The target was the bacterial ribonuclease VapC.

Target sequence: MYLLDTNIISELWKLSRGKADPVFESWFRVYTDRPLHISVVTLMELERGVLAKERKDPAQGAYLREWFSTVREKFQKRTLVIDGAVAECCAGLHVPDKAPENDAWIAATALAHGLTLVTRNVKDFERLPVRLLNPFEPAT

Starting minibinder sequence: SSDELWDEVRELRRKVAYRLASKRQIKREYERIKRELEKNPNLAALLVFLDWFYMEVRMTGYPDNN

The two are predicted to dock like this:
Amino acid sequence: MYLLDTNIISELWKLSRGKADPVFESWFRVYTDRPLHISVVTLMELERGVLAKERKDPAQGAYLREWFSTVREKFQKRTLVIDGAVAECCAGLHVPDKAPENDAWIAATALAHGLTLVTRNVKDFERLPVRLLNPFEPAT
Amino acid sequence: SSDELWDEVRELRRKVAYRLASKRQIKREYERIKRELEKNPNLAALLVFLDWFYMEVRMTGYPDNN
């Protein structure tokens, strides 16, 4: 069972446009029928990006808004919230040393639900006690 | 199977990219594949991929002659 980092959703979009990394495409083909989840923090990060684009380039922003509405709709039942269990896990990630806030929430969501975190940015999470999978690296 | 559905989605994308089918044919194939994907709640990511692809067909002025 898997939790997708925000960058993985962005790579899925590149894939739909024929612009994805070939290694990621191979991974997605294998994992297409697995339970794939996202965090509400990923929804916040995507919404923030859409809002910024709408301000800078309204035509592209409207296109990105349509793209994001699809993510919200199709992942509605696969979007994990920050509840008490996630909050307790997250607190543990900040002791003894604080972690970057949003990364800690995403990692805590994965920990609380027993999920593997799928991310390109393994270095951002490697000191945290969360299982990681990088879909941009060939299986070894 | 999910492998067969994945191949169908990729082939549909190829048909659009190379103008190998009409907009009407693309819509029919999209709707059929979507119904099959909806039968399995684990295929949410492939549904997102299919809907994004079809969104581009709707929004980019793909020809509807045929």
């Amino acid at each position: 069972m898997y939790l997708l980092d925000t960058n993985i959703i962005s790579e899925l979009w590149k894939l739909s446009r024929g612009k994805a990394d070939p290694v990621f495409e191979s991974w997605f083909r294998v994992y297409t029928d697995r339970p794939l989840h996202i965090s509400v923090v990923t929804l916040m990060e995507l919404e923030r990006g859409v809002l910024a684009k709408e301000r800078k380039d309204p035509a592209q922003g409207a296109y990105l808004r349509e793209w994001f509405s699809t993510v919200r709709e199709k992942f509605q039942k696969r979007t994990l919230v920050i509840d008490g269990a996630v909050a307790e896990c997250c607190a543990g990630l900040h002791v003894p040393d604080k972690a970057p806030e949003n990364d800690a929430w995403i990692a805590a969501t994965a920990l609380a639900h027993g999920l593997t975190l799928v991310t390109r940015n393994v270095k951002d999470f490697e000191r945290l006690p969360v299982r990681l999978l990088n879909p941009f690296e060939p299986a070894t | 199977s999910s492998d067969e559905l994945w191949d169908e989605v990729r082939e549909l994308r190829r048909k659009v990219a190379y103008r190998l089918a009409s907009k009407r044919q693309i819509k029919r194939e999209y709707e059929r594949i979507k119904r099959e994907l909806e039968k399995n709640p684990n295929l949410a990511a492939l549904l997102v991929f299919l809907d994004w692809f079809y969104m581009e067909v709707r929004m980019t002025g793909y020809p509807d002659n045929n």

All structures and outcomes below were computed rather than measured, with each design judged at its predicted interface.

Given N42K, the first candidate was expected to fall short of the starting design in binding the target. Binder N42, in a loop, had rested against target R34 and P35 and hydrogen-bonded to R78. The lysine could not be placed reliably, perhaps because its positive charge suited those arginines poorly. The starting design remained the running best.

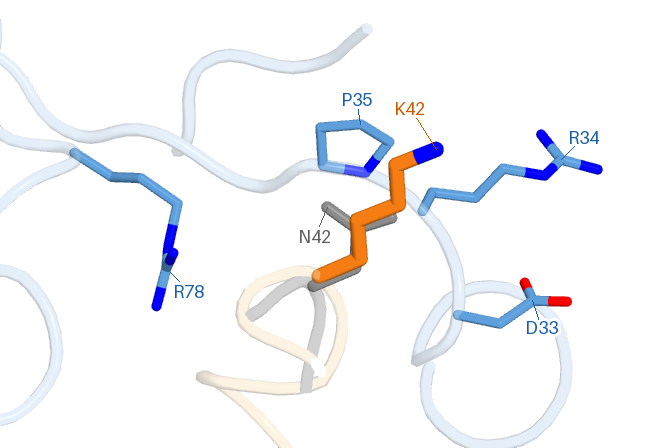
N42K near target D33, R34, P35 and R78, with the old side chain gray, the new one orange and target residues blue. Throughout, dashed lines are the polar contacts of just the one model drawn; the text counts only contacts that most of the models share.

For D3M with F53I, the predicted consequence was far better binding. In binder helix 1, D3 had only grazed target R29, whereas methionine lay against it. Position 53, in helix 3, stayed at the fringe of target S16. Binder W6 and R13 also gained contacts with target E25 and G18, respectively. Closer seating of helix 1 may have helped, though neither swap was tested alone. Both were carried forward.

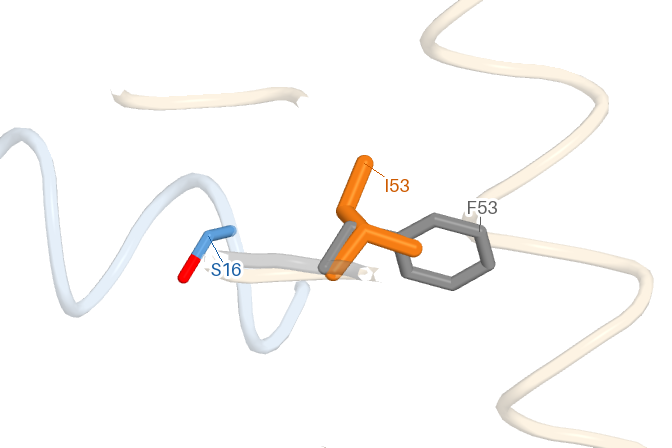
F53I beside target S16.

With K34W and V48L, the binder was predicted to bind worse than the running best. Replacing K34 in helix 2 removed a positive charge near target K74, but the tryptophan hardly reached that residue. In helix 3, leucine kept the valine's contacts with target T70, V71, K74 and F75 but lost L12, possibly reflecting a poorer fit. Neither swap was kept.

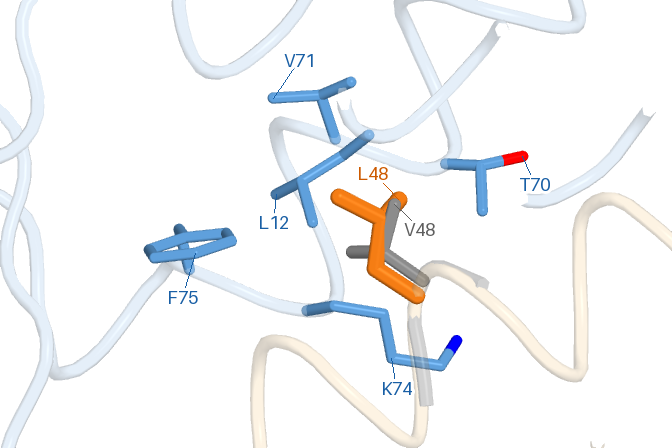
V48L among target L12, T70, V71, K74 and F75.

Per the model, D51W probably impaired recognition of the target severely. Binder D51, in helix 3, had leaned on target T70 and formed a salt bridge with K74. Tryptophan kept the T70 contact and added a hydrogen bond there, which apparently could not compensate for the lost charge pair. D51 stayed.

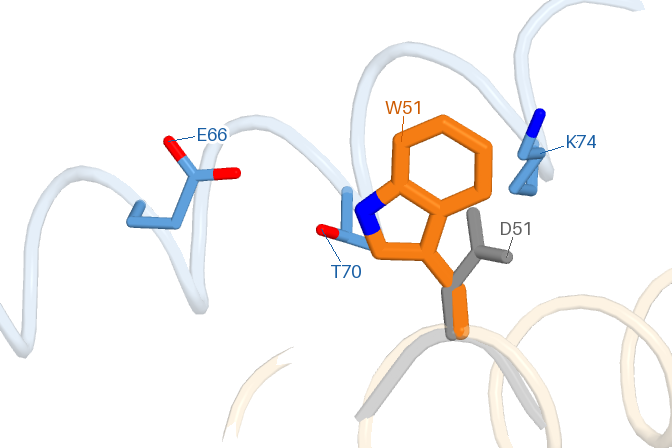
D51W with target E66, T70 and K74.

The next change was A44L with D51P, and the predicted hold on the target was far looser. In helix 3, A44 had skimmed target K74 and F75, while leucine skimmed only K74. Proline met target E66, W67 and T70 but gave up the K74 salt bridge. Lacking a backbone NH, it may also have disturbed the helix. The pose shifted, binder S2 and R13 lost hydrogen bonds to the target, and the pair was dropped.

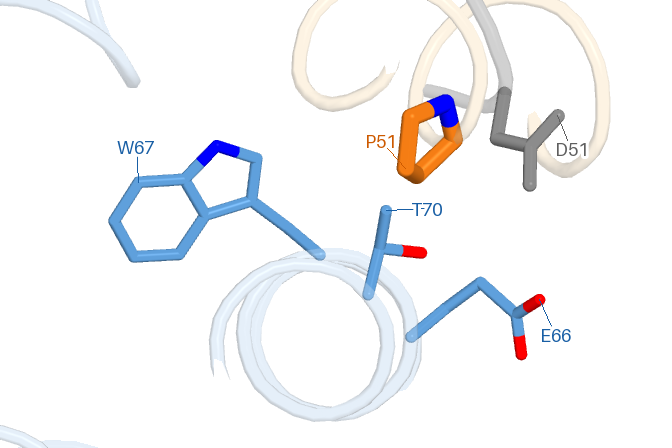
D51P near target E66, W67 and T70, with the old binder laid onto the new pose.

Calculations indicated that A45V with M55V strongly disfavored complex formation. In helix 3, A45 had touched target F28, and valine additionally reached L12, L36 and F75. Binder M55 had spread across target W13, Y63, E66 and W67, where the shorter valine made only glancing contact. The added contacts at position 45 did not rescue the candidate, which was set aside.

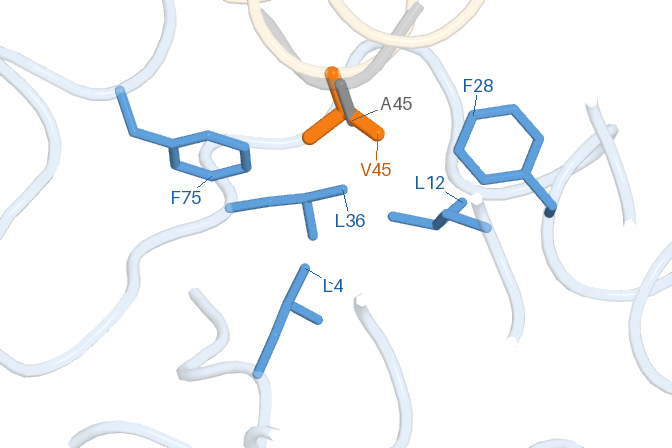
A45V among target L4, L12, F28, L36 and F75.

Given M55V alone, the candidate was expected to trail the running best in binding. Valine merely brushed target E66 and T70, and binder W52 lost its contact with target L12 and its hydrogen bond to the W67 backbone. Methionine's reach into this aromatic patch seemed important, so it stayed. The larger drop in the preceding pair suggested that A45V carried its own cost, perhaps through crowding.

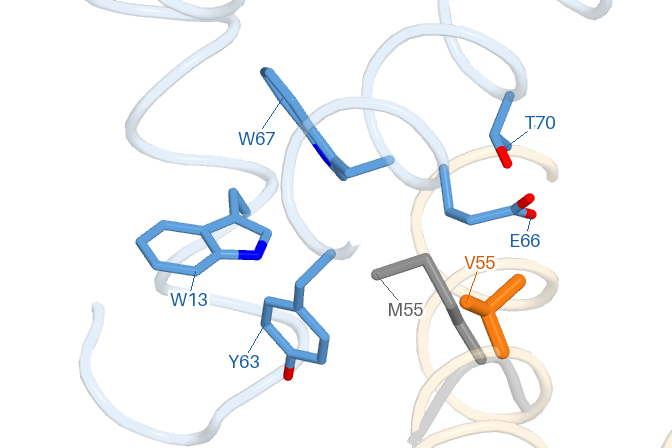
M55V with target W13, Y63, E66, W67 and T70.

For R13I, the computed result was much weaker binding. Binder R13, in helix 1, had hydrogen-bonded to the backbone of target L15, lain along S16 and G18, and formed a salt bridge with E25. Isoleucine retained only the S16 contact. A branched, nonpolar side chain plausibly suited this polar spot badly, and the swap was discarded.

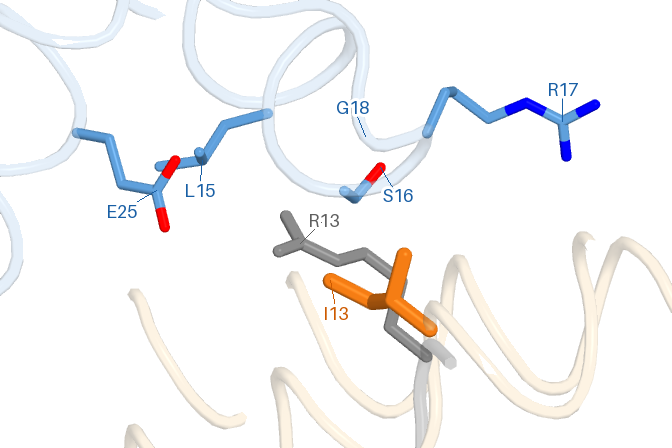
R13I beside target L15, S16, R17, G18 and E25.

With W52D and I53R, the binder was predicted to bind the target worse. Binder W52 had nestled among target I9, L12, W13, S16, W67, T70 and V71, whereas aspartate found no lasting partner. Binder R53 formed a salt bridge with target E66 in a shifted pose. Vacating the largely hydrophobic pocket was a likely cost, though the two effects were not separated. Both swaps were dropped.

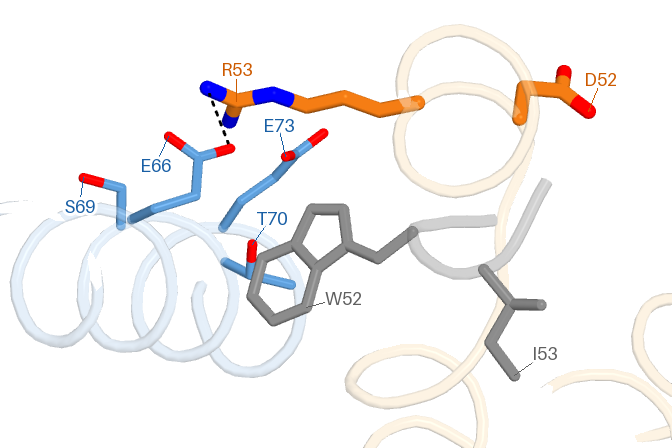
W52D and I53R near target E66, S69, T70 and E73, with the old binder laid onto the new pose.

Per the model, F49Y probably left recognition of the target intact. Either ring at this helix 3 position contacted target L15, S16 and F28, so the added hydroxyl seemed tolerated without offering an advantage. The running best was unchanged.

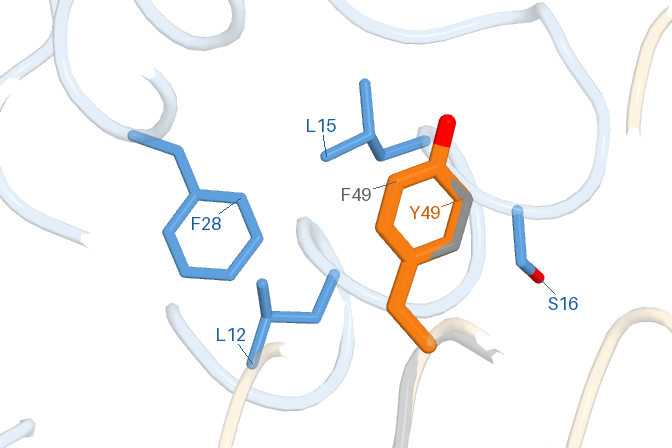
F49Y with target L12, L15, S16 and F28.

The swap was W6F, and the modelled hold on the target was tighter. In helix 1, phenylalanine kept the tryptophan's contacts with target E25, F28 and R29 but lost L15. Binder D7 gained a salt bridge with target R29, and binder N42 a hydrogen bond to the backbone of target D33. The smaller ring may have let its surroundings settle, although that salt bridge had also appeared in poorer candidates. W6F joined the running best.

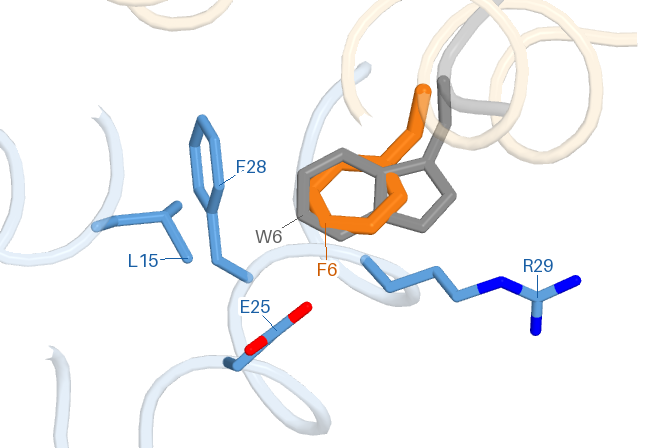
W6F against target L15, E25, F28 and R29.

Calculations indicated that R13Q was roughly neutral toward complex formation. Like isoleucine earlier, glutamine kept only target S16, so these contacts did not explain the different outcomes. Its polarity may have suited the site better, though the binder now also carried F6. R13 was retained, but its salt bridge appeared dispensable here.

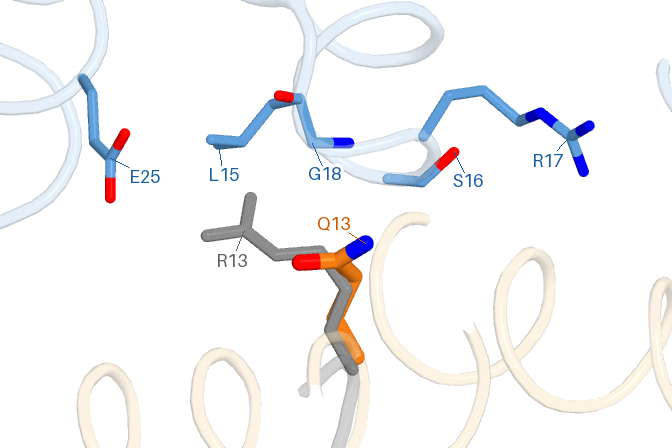
R13Q beside target L15, S16, R17, G18 and E25.

Given D7L and N40M, the candidate was expected to bind less well than the running best. Leucine in helix 1 gave up the salt bridge with target R29, and loop position 40 lost its faint contact with target D33. Binder N42 also let go of D33. Either loss of polar contact could have mattered, and neither swap was kept.

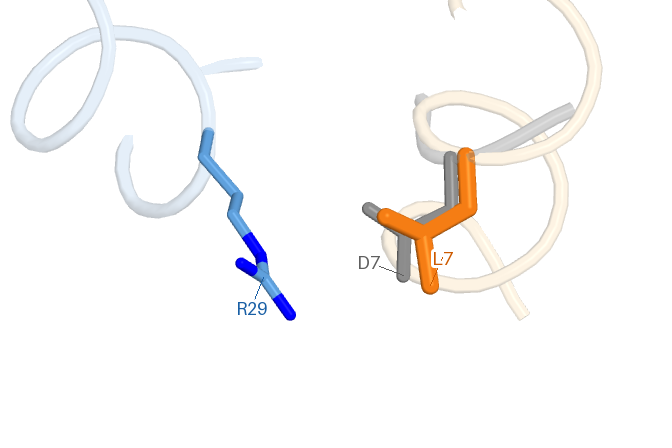
D7L beside target R29.

For N40L with V48I, predicted binding worsened. Binder L40 had no stable partner, and neighbouring N42 again lost target D33. Isoleucine at binder position 48 kept target T70, K74 and F75 but lost L12 and V71. This again hinted that valine fitted best, although neither larger residue was tried alone. The running best stood.

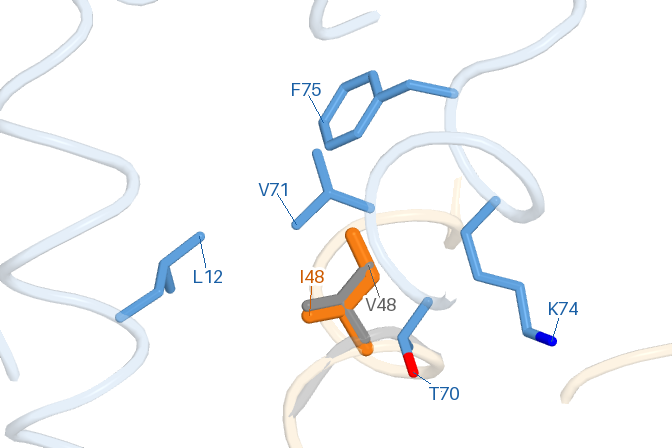
V48I among target L12, T70, V71, K74 and F75.

With R58M, the binder was predicted to bind about as well as before. Binder R58, in helix 3, had formed a salt bridge with target E66, while methionine made no persistent contact. That charge pair apparently contributed little, as is common for solvent-exposed ones. The swap was not adopted.

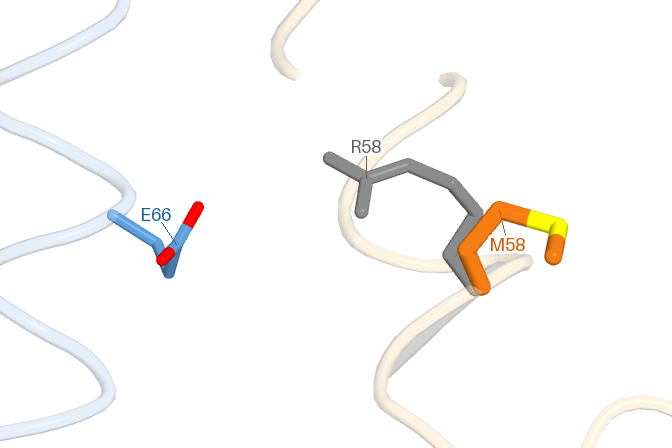
R58M beside target E66.

Per the model, W52F probably preserved recognition of the target. Phenylalanine still met target L12, W13, W67, T70 and V71. It lost S16 and the hydrogen bond to the W67 backbone, while its own backbone bonded to target R17. Aromatic filling of the pocket seemed to matter more than the indole's hydrogen bond. The running best kept W52.

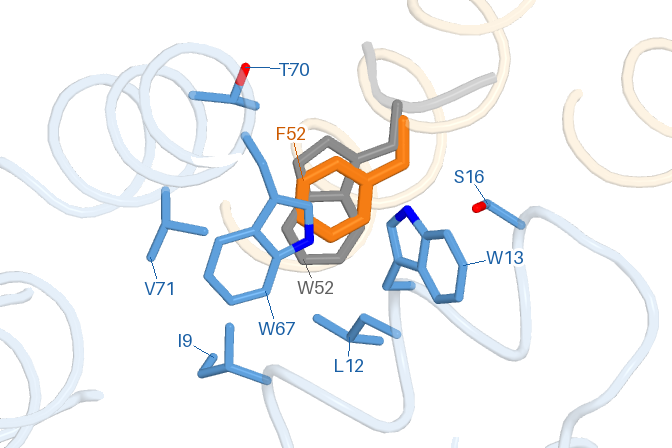
W52F among target I9, L12, W13, S16, W67, T70 and V71.

The change was F49M, and the predicted hold on the target was tighter. Methionine touched target L15 and S16 just as phenylalanine had, while binder L46 gained contact with target T32 and binder I53 with target S16. The flexible side chain may have allowed helix 3 to sit more snugly. The swap was carried forward.

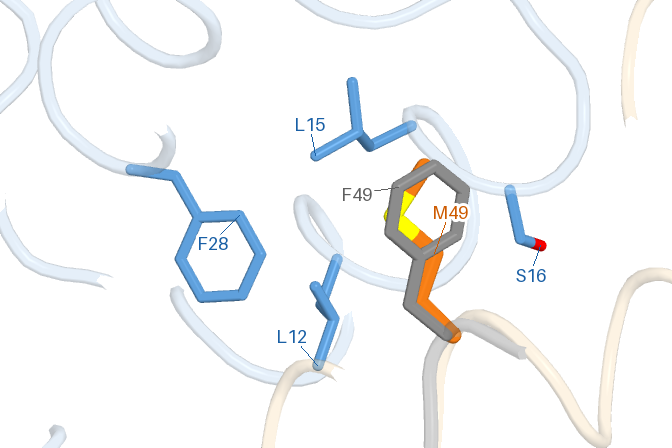
F49M with target L12, L15, S16 and F28.

The overall best design combined D3M, W6F, F49M and F53I. Its interface was modelled with confidence, and it was predicted to bind far better than the start.

Final sequence: SSMELFDEVRELRRKVAYRLASKRQIKREYERIKRELEKNPNLAALLVMLDWIYMEVRMTGYPDNN

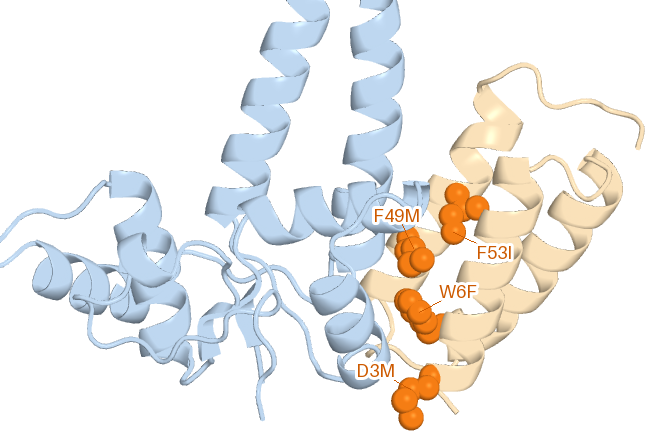
The whole final complex, with the target pale blue, the binder pale orange and side chains that differ from the start as orange spheres.

Overall, the predictions favored a hydrophobic face on binder helix 3: tryptophan or phenylalanine at 52, a long methionine at 55, methionine over a ring at 49, and probably small residues at 45 and 48. In helix 1 they preferred phenylalanine to tryptophan at 6, and favored M3 together with helix 3's I53. Around this core they favored binder D51 opposite target K74, binder N42 against the target's D33–P35 loop, and a polar arginine or glutamine at binder position 13. They argued against lysine at 42, isoleucine at 13, tryptophan at 51 and valine at 55. On the evidence of paired swaps only, proline at 51, aspartate at 52 and nonpolar residues at 7 and 40 also looked best avoided.